Client: This site mixes basic, acidic and hydrophobic side chains along exposed strands and loops. How does a nanobody satisfy them all? The target is a quercetin 2,3-dioxygenase C-terminal cupin domain-containing protein from Entomomonas.

Target sequence: MNHKQISIRGCILCIGNGVEDDTFTNPNKNVGEINHYIFPILGSGSVSNGQKSLLLEEGKLTDLTAFVGNEINYQVAKESEWVAFNSLLERTMNVQIITETPTNLYKNDLEETIFVALKGEVTINEKSLLPFKSGRLFKSNKATIILNENSILAAITFKE

Starting nanobody: QVQLVESGGGLAQAGGSLRLSCAASGRTSSIAEYAWFRQPPGKEREFVAAGNWDMSRTYYADSVKGRFTISRDNAKNTVYLQMNSLKPEDTAVYYCAAALEYGFGQPEAYDYWGQGTQVTVSS

The two are predicted to dock like this:
């Protein structure tokens, strides 16, 4: 399996392609309550820690933060694509996946939002965000978000 | 650390042209976006133009579209703002800014700022 790591403000993204039976190394296994999420961009699968299994569905964000174990095994579809989000700062991280152009302006009065495009091109305040490029929206500021066809955007926030 | 130094401001007549320069030095390889902002007299700083590091994507405030052009000379590590068809309302202190991640025109999202250069446009 090919893995790539991209560091963005407060988060590490692990990006990879699936094979039938694959093991993904979790950088925060056994370390506190560090948020960990996985999002299948293409394909589906499952993850197991020997006691429990979770279904990984294409287009659905799965929270693995409490999914701690001695050994974590991933079983993903052949030629799947996925991204894992790992918090760097031991702060509570929330990830929202946006797949359709919102009808309202984006605004968060409480927290700064980090936008990262996961697929396709996303326009934020008339500026293009290409896959795995990121941008910052300070709290209380507004953003017009436009997704091109087959685009996926992640909105990442951190709670103090 | 990045340092930004603007030059090229001054007095112009309405309808005239000026070109602003922003020399960037230091650890500039990590910069994702360069921008120009301006602060008109008695008003808050407002977005003018931005471009990614290689200027393959550029963006403009509505008030300057078609008149202003942002560009960059990689060899000189210098960002430019070409200002044509100047109007009295273009009078402002112009600032160069740089961001490590896309700033979306928000002054708060730019990590580095120049000292500013005055542009005055008279009738």
């Amino acid at each position: 399996m090919n893995h790539k790591q991209i560091s963005i403000r407060g988060c590490i993204l692990c990006i990879g392609n699936g094979v039938e039976d694959d093991t993904f190394t979790n950088p925060n296994k056994n370390v506190g309550e560090i948020n960990h999420y996985i999002f299948p961009i293409l394909g589906s699968g499952s993850v197991s820690n020997g006691q429990k299994s979770l279904l990984l569905e294409e287009g659905k964000l799965t929270d693995l933060t409490a999914f701690v174990g001695n050994e974590i095994n991933y079983q993903v579809a052949k030629e799947s694509e996925w991204v894992a989000f790992n918090s760097l700062l031991e702060r509570t991280m929330n990830v929202q996946i946006i797949t359709e152009t919102p009808t309202n302006l984006y605004k968060n009065d409480l927290e700064e939002t980090i936008f990262v495009a996961l697929k396709g091109e996303v326009t934020i305040n008339e500026k293009s965000l290409l896959p795995f490029k990121s941008g910052r929206l300070f709290k209380s500021n507004k953003a017009t978000i436009i997704l091109n066809e087959n685009s996926i955007l992640a909105a990442i926030t951190f709670k103090e | 650390q990045v340092q930004l130094v603007e030059s090229g401001g001054g007095l112009a007549q309405a309808g005239g042209s000026l070109r602003l320069s922003c020399a960037a030095s230091g650890r500039t390889s990590s910069i994702a976006e360069y921008a120009w902002f301006r602060q008109p007299p008695g008003k808050e700083r407002e977005f003018v133009a931005a471009g990614n590091w290689d200027m393959s994507r550029t963006y403009y405030a509505d008030s300057v579209k078609g008149r202003f052009t942002i560009s960059r000379d990689n060899a000189k590590n210098t960002v430019y703002l070409q200002m044509n068809s100047l109007k009295p309302e273009d009078t402002a202190v112009y600032y160069c800014a740089a961001a490590l991640e896309y700033g979306f025109g928000q002054p708060e999202a730019y990590d580095y700022w120049g000292q500013g250069t005055q542009v005055t446009v008279s009738s």

Consultant: It has to make up for the water it displaces by matching shape, charge and hydrogen bonds. Every structure here is a prediction, and every effect reflects a model's rating of the interface, with nothing measured. Numbering is sequential along each chain, and mutations are always in the nanobody.

Client: What does Y102→E do in CDR3?

Consultant: It ranks lower than the parent sequence. The tyrosine rests on target L129, while its backbone hydrogen-bonds to that of target S134 and R136. Charge beside a leucine may be costly, but the mutant has no reliable pose to inspect.

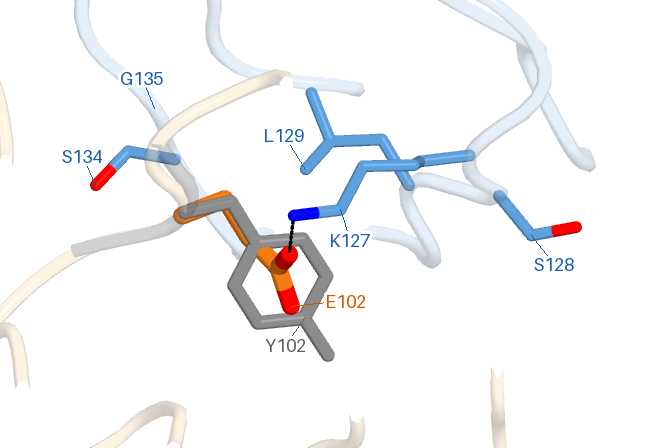
Y102→E near target K127, L129 and S134, with the old side chain gray, the new orange and target residues blue. The close-ups each come from a single predicted structure, whose polar contacts are dashed; the discussion ignores those that don't recur across predictions.

Client: And L100→T, Q106→W and E108→W, all in CDR3?

Consultant: This mutant underperforms in silico. In the parent, L100 grazes target R9, E108 lies against target F138, and Q106 hydrogen-bonds to target N141 and nearby backbone. The new placement is uncertain, and blame cannot be divided.

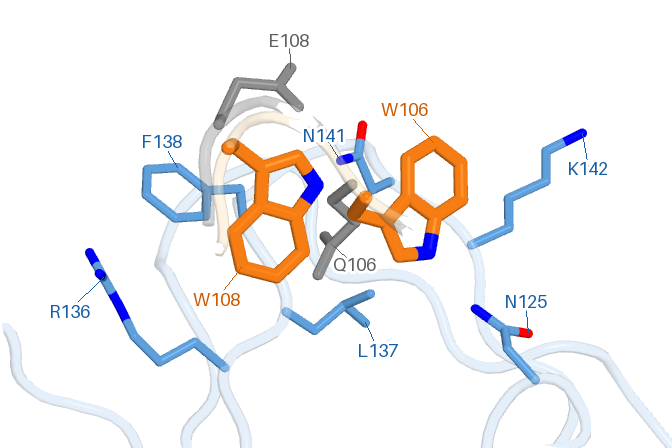
Q106→W and E108→W laid onto the parent's pose, near target R136, F138 and N141.

Client: What about N52→D in CDR2?

Consultant: That is predicted to strengthen binding, and it joins the parent sequence. Asparagine has no stable partner, whereas the similarly sized aspartate forms a salt bridge with target K127, the likely source of the gain. Nanobody Y102 also settles against target K127 and S134, and nanobody F104 against target L129.

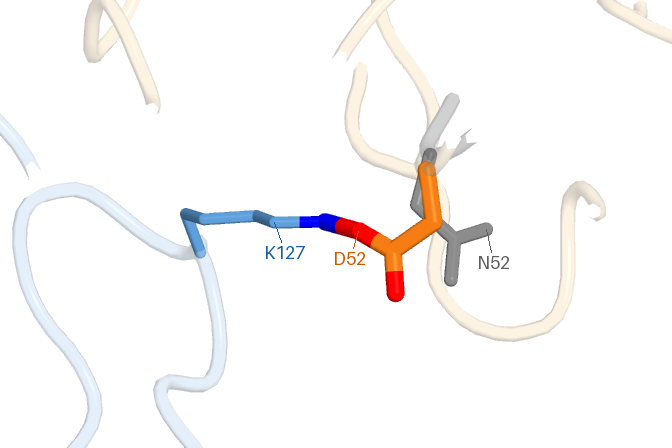
N52→D beside target K127.

Client: How does G103→F in CDR3 fare?

Consultant: It ranks far lower. The glycine only brushes target R136, and the mutant cannot be placed with confidence. A ring may not fit, or the loop may need glycine's backbone freedom.

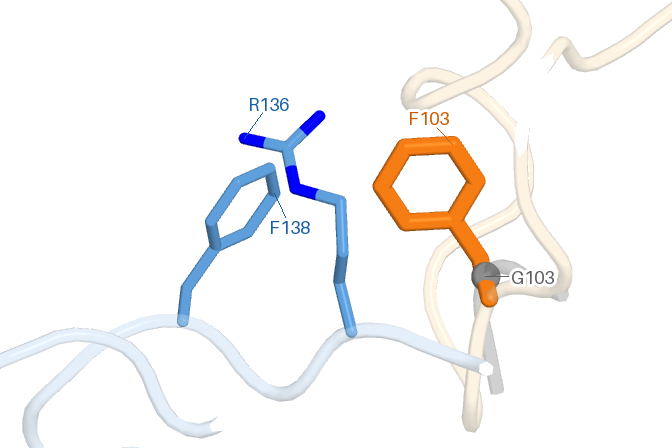
G103→F near target R136 and F138.

Client: Suppose CDR3 takes Y102→W, Q106→D and A109→D.

Consultant: Binding is predicted to weaken sharply, with no dependable pose. Aspartate lacks the amide that lets Q106 donate hydrogen bonds, and it puts charge where A109 meets target F138. Any of the mutations could be responsible.

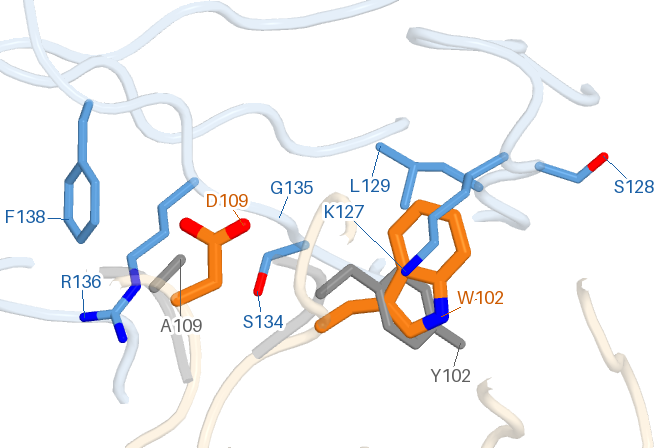
Y102→W and A109→D near target K127, L129 and F138.

Client: And Y102→W alone?

Consultant: It underperforms badly in silico. Tyrosine fits against target K127, L129 and S134. The larger indole may disrupt the backbone pairing there, though the model offers no trustworthy arrangement to check.

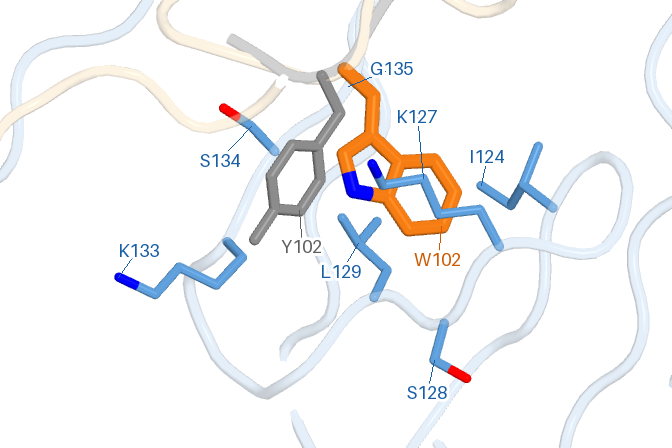
Y102→W near target K127, L129 and S134.

Client: What of E33→R in CDR1, with D52→Y and Y102→F?

Consultant: The mutant ranks much lower, and its pose is unresolved. It removes the D52 salt bridge to target K127 and reverses the charge of E33, which skims the same lysine. That looks unfavorable, but losing the tyrosine hydroxyl could also matter.

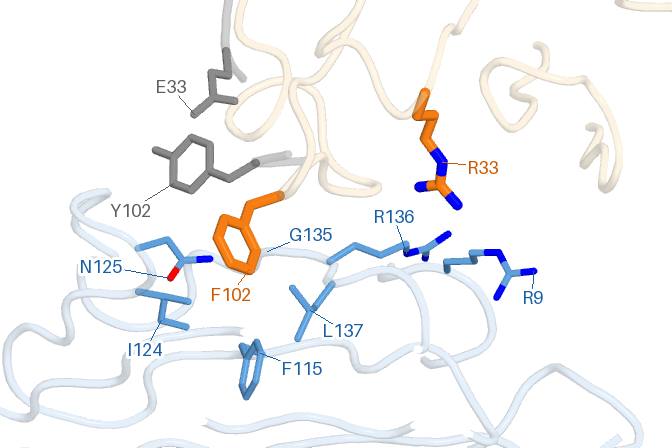
Y102→F and E33→R with target R9, I124 and R136.

Client: How about Y102→Q?

Consultant: It ranks lower. Glutamine keeps the backbone hydrogen bonds and the packing on target L129 and S134, but loses contact with target K127. Nanobody E33 gains a salt bridge to that lysine, and nanobody Y59 a hydrogen bond to the backbone of target S128, so contacts alone do not explain the drop.

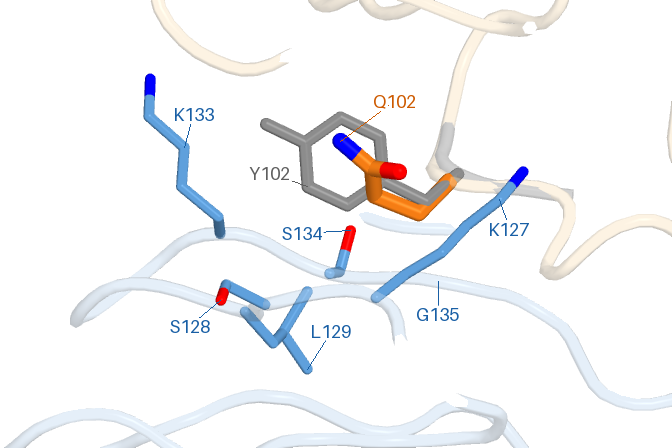
Y102→Q near target K127, L129 and S134.

Client: What happens with E101→D in CDR3?

Consultant: It outperforms the parent in silico and is carried forward. The shorter acid keeps the salt bridge to target R9, gives up a hydrogen bond to that residue's backbone, and now packs against target G135. It may hold the charge in a snugger position.

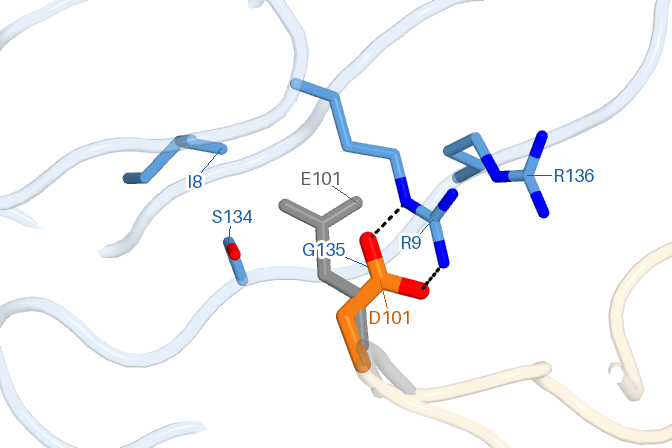
E101→D near target R9, S134 and G135.

Client: And Q106→W by itself?

Consultant: It is predicted to weaken binding greatly. Glutamine lies against target L137 and hydrogen-bonds to target N141 and the backbone of R136 and F138. No credible pose emerges, but a bulky indole probably cannot reproduce that polar network.

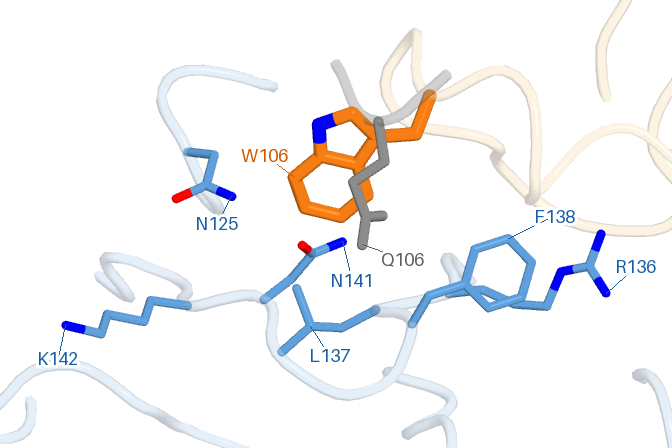
Q106→W near target R136, L137, F138 and N141.

Client: Consider D101→V, Y102→W and F104→I in CDR3.

Consultant: Together they rank far lower, without a settled pose. Valine cannot form a salt bridge with target R9, and isoleucine replaces a ring nestled among target I124, K127, L129, G135 and R136. Since Y102→W is harmful alone, the other mutations cannot be judged.

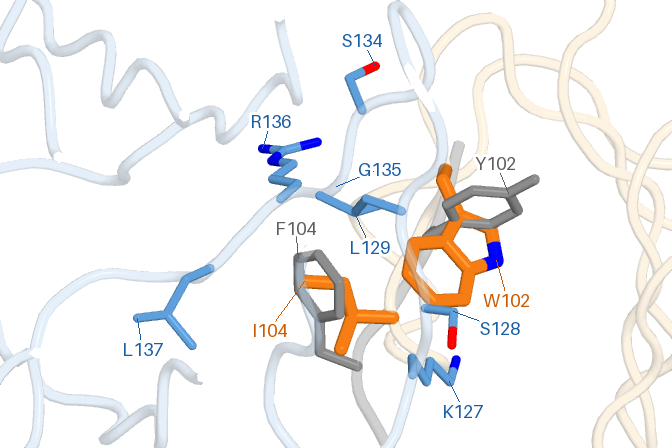
Y102→W and F104→I near target K127, L129 and R136.

Client: What about D52→L, F104→M and A109→V?

Consultant: In silico, this mutant underperforms heavily. It surrenders the D52 salt bridge to target K127, swaps the flat F104 ring for a flexible chain, and adds bulk beside target F138. Where it would sit is unclear.

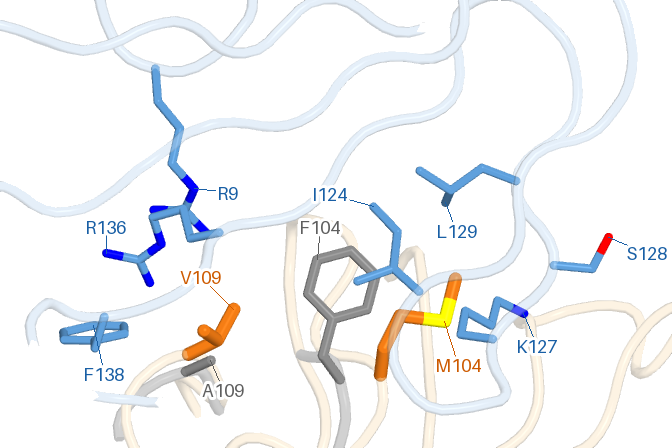
F104→M and A109→V laid onto the parent's pose, near target I124, K127 and F138.

Client: And just A109→V?

Consultant: That alone ranks much lower and leaves the pose in doubt. Alanine's methyl sits against target F138, and I infer there is little room for a branched side chain, even a hydrophobic one.

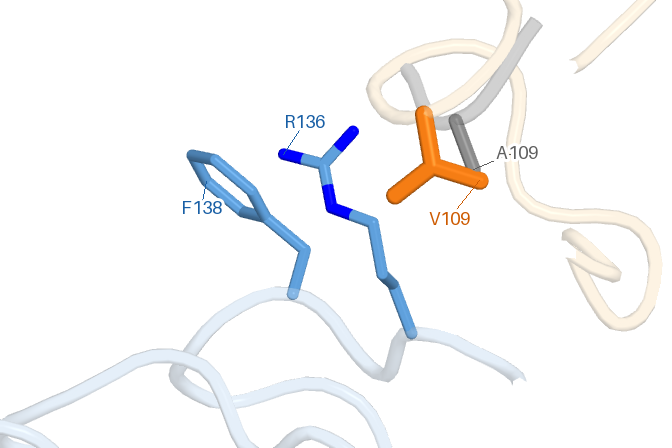
A109→V near target R136 and F138.

Client: How do R57→S in CDR2, Y102→W and A109→D fare?

Consultant: The prediction is for much weaker binding, with no convincing placement. Serine forfeits the salt bridge from R57 to target E121 and probably its packing on target S128 and L130. The accompanying mutations obscure what that costs.

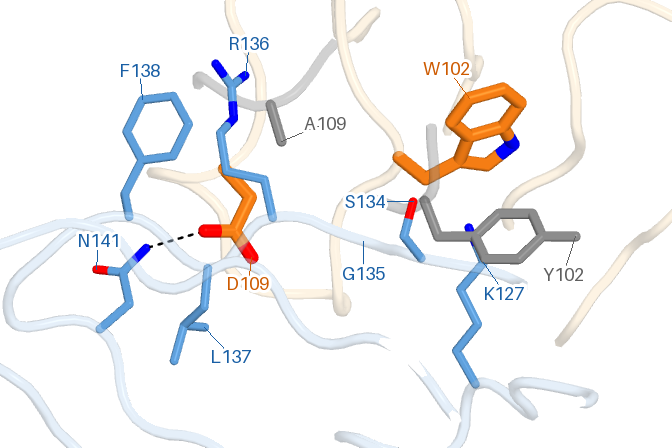
Y102→W and A109→D near target K127, S134 and F138.

Client: What about Y102→S, E108→R and D111→E in CDR3?

Consultant: This mutant ranks higher and becomes the parent sequence. Serine keeps the backbone pairing and trades the ring's packing for a hydrogen bond to target K127. R108 still lies on target F138, and E111 preserves the salt bridge to target R9. Elsewhere in the nanobody, E33 pairs with target K127 and D101 hydrogen-bonds to target S134, while F104 loses contact with target L129. A small side chain at 102 may let these polar groups close in, but no mutation can be credited separately.

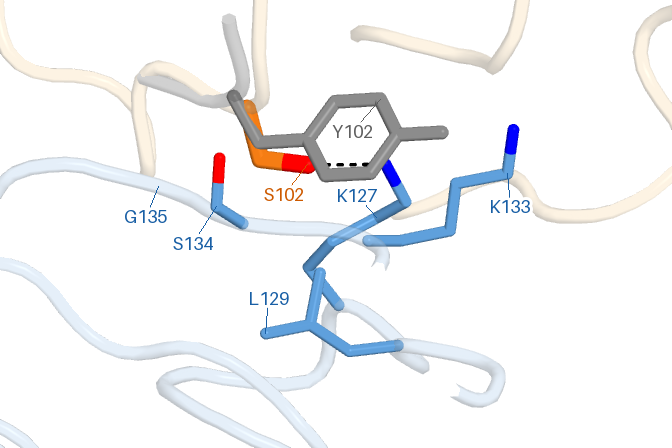
Y102→S near target K127, L129 and S134.

Client: And R57→K?

Consultant: It ranks about level, so the parent keeps arginine. Lysine retains the salt bridge to target E121 and the packing on target S128 and L130, losing only a hydrogen bond to S128. A long, positive side chain seems sufficient.

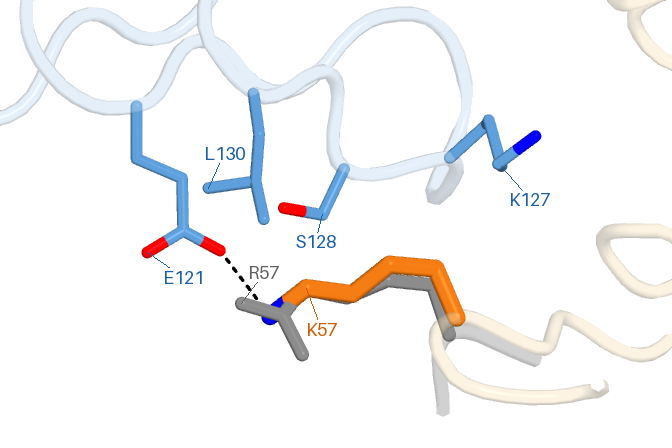
R57→K near target E121, S128 and L130.

Client: What do D52→F, S102→A and G103→L do?

Consultant: They underperform severely in silico, and the pose is unreliable. The salt bridge from D52 and the hydrogen bond from S102, both to target K127, become impossible, and the glycine gains bulk. Their separate effects are unknown.

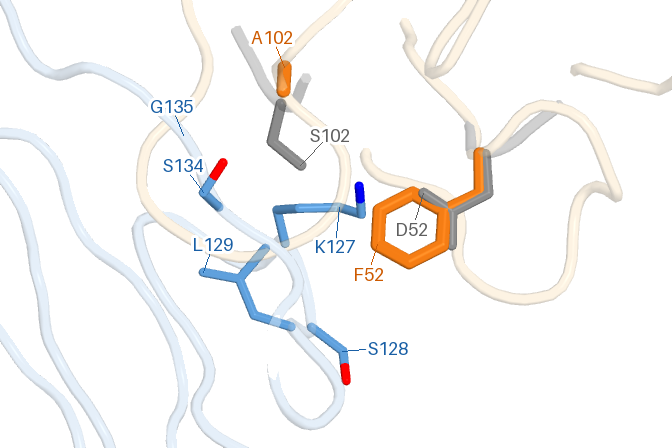
S102→A and D52→F laid onto the parent's pose, near target K127, L129 and S134.

Client: Which design comes out best?

Consultant: The one carrying N52→D, E101→D, Y102→S, E108→R and D111→E. It ranks far higher than the start, though its predicted interface is only moderately confident.

Final sequence: QVQLVESGGGLAQAGGSLRLSCAASGRTSSIAEYAWFRQPPGKEREFVAAGDWDMSRTYYADSVKGRFTISRDNAKNTVYLQMNSLKPEDTAVYYCAAALDSGFGQPRAYEYWGQGTQVTVSS

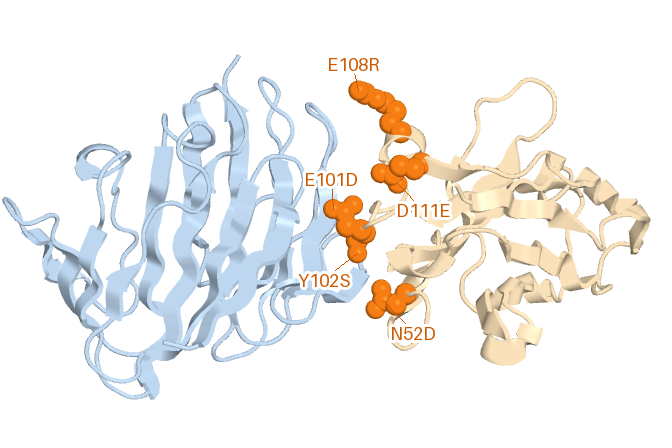
The final complex, with the target pale blue, the nanobody pale orange and side chains that differ from the start as orange spheres.

Client: So what does this target want from a binder?

Consultant: The predictions favor acids facing its basic residues: nanobody E33 and D52 at target K127, and nanobody D101 and E111 at target R9. Its acids are met by a long, positive side chain at nanobody position 57 for target E121, and by framework K65 for target E126, where nanobody Y59 also packs.

In CDR3, they favor backbone pairing from position 102 to target S134 and R136, with serine there in the best combination. F104 supplies packing near target I124, although it is never varied alone, and the Q106 amide reaches target N141 and nearby backbone. G103 and A109 are best kept small. Avoid tryptophan at 102 or 106, glutamate or glutamine at 102, and added bulk at 103 or 109.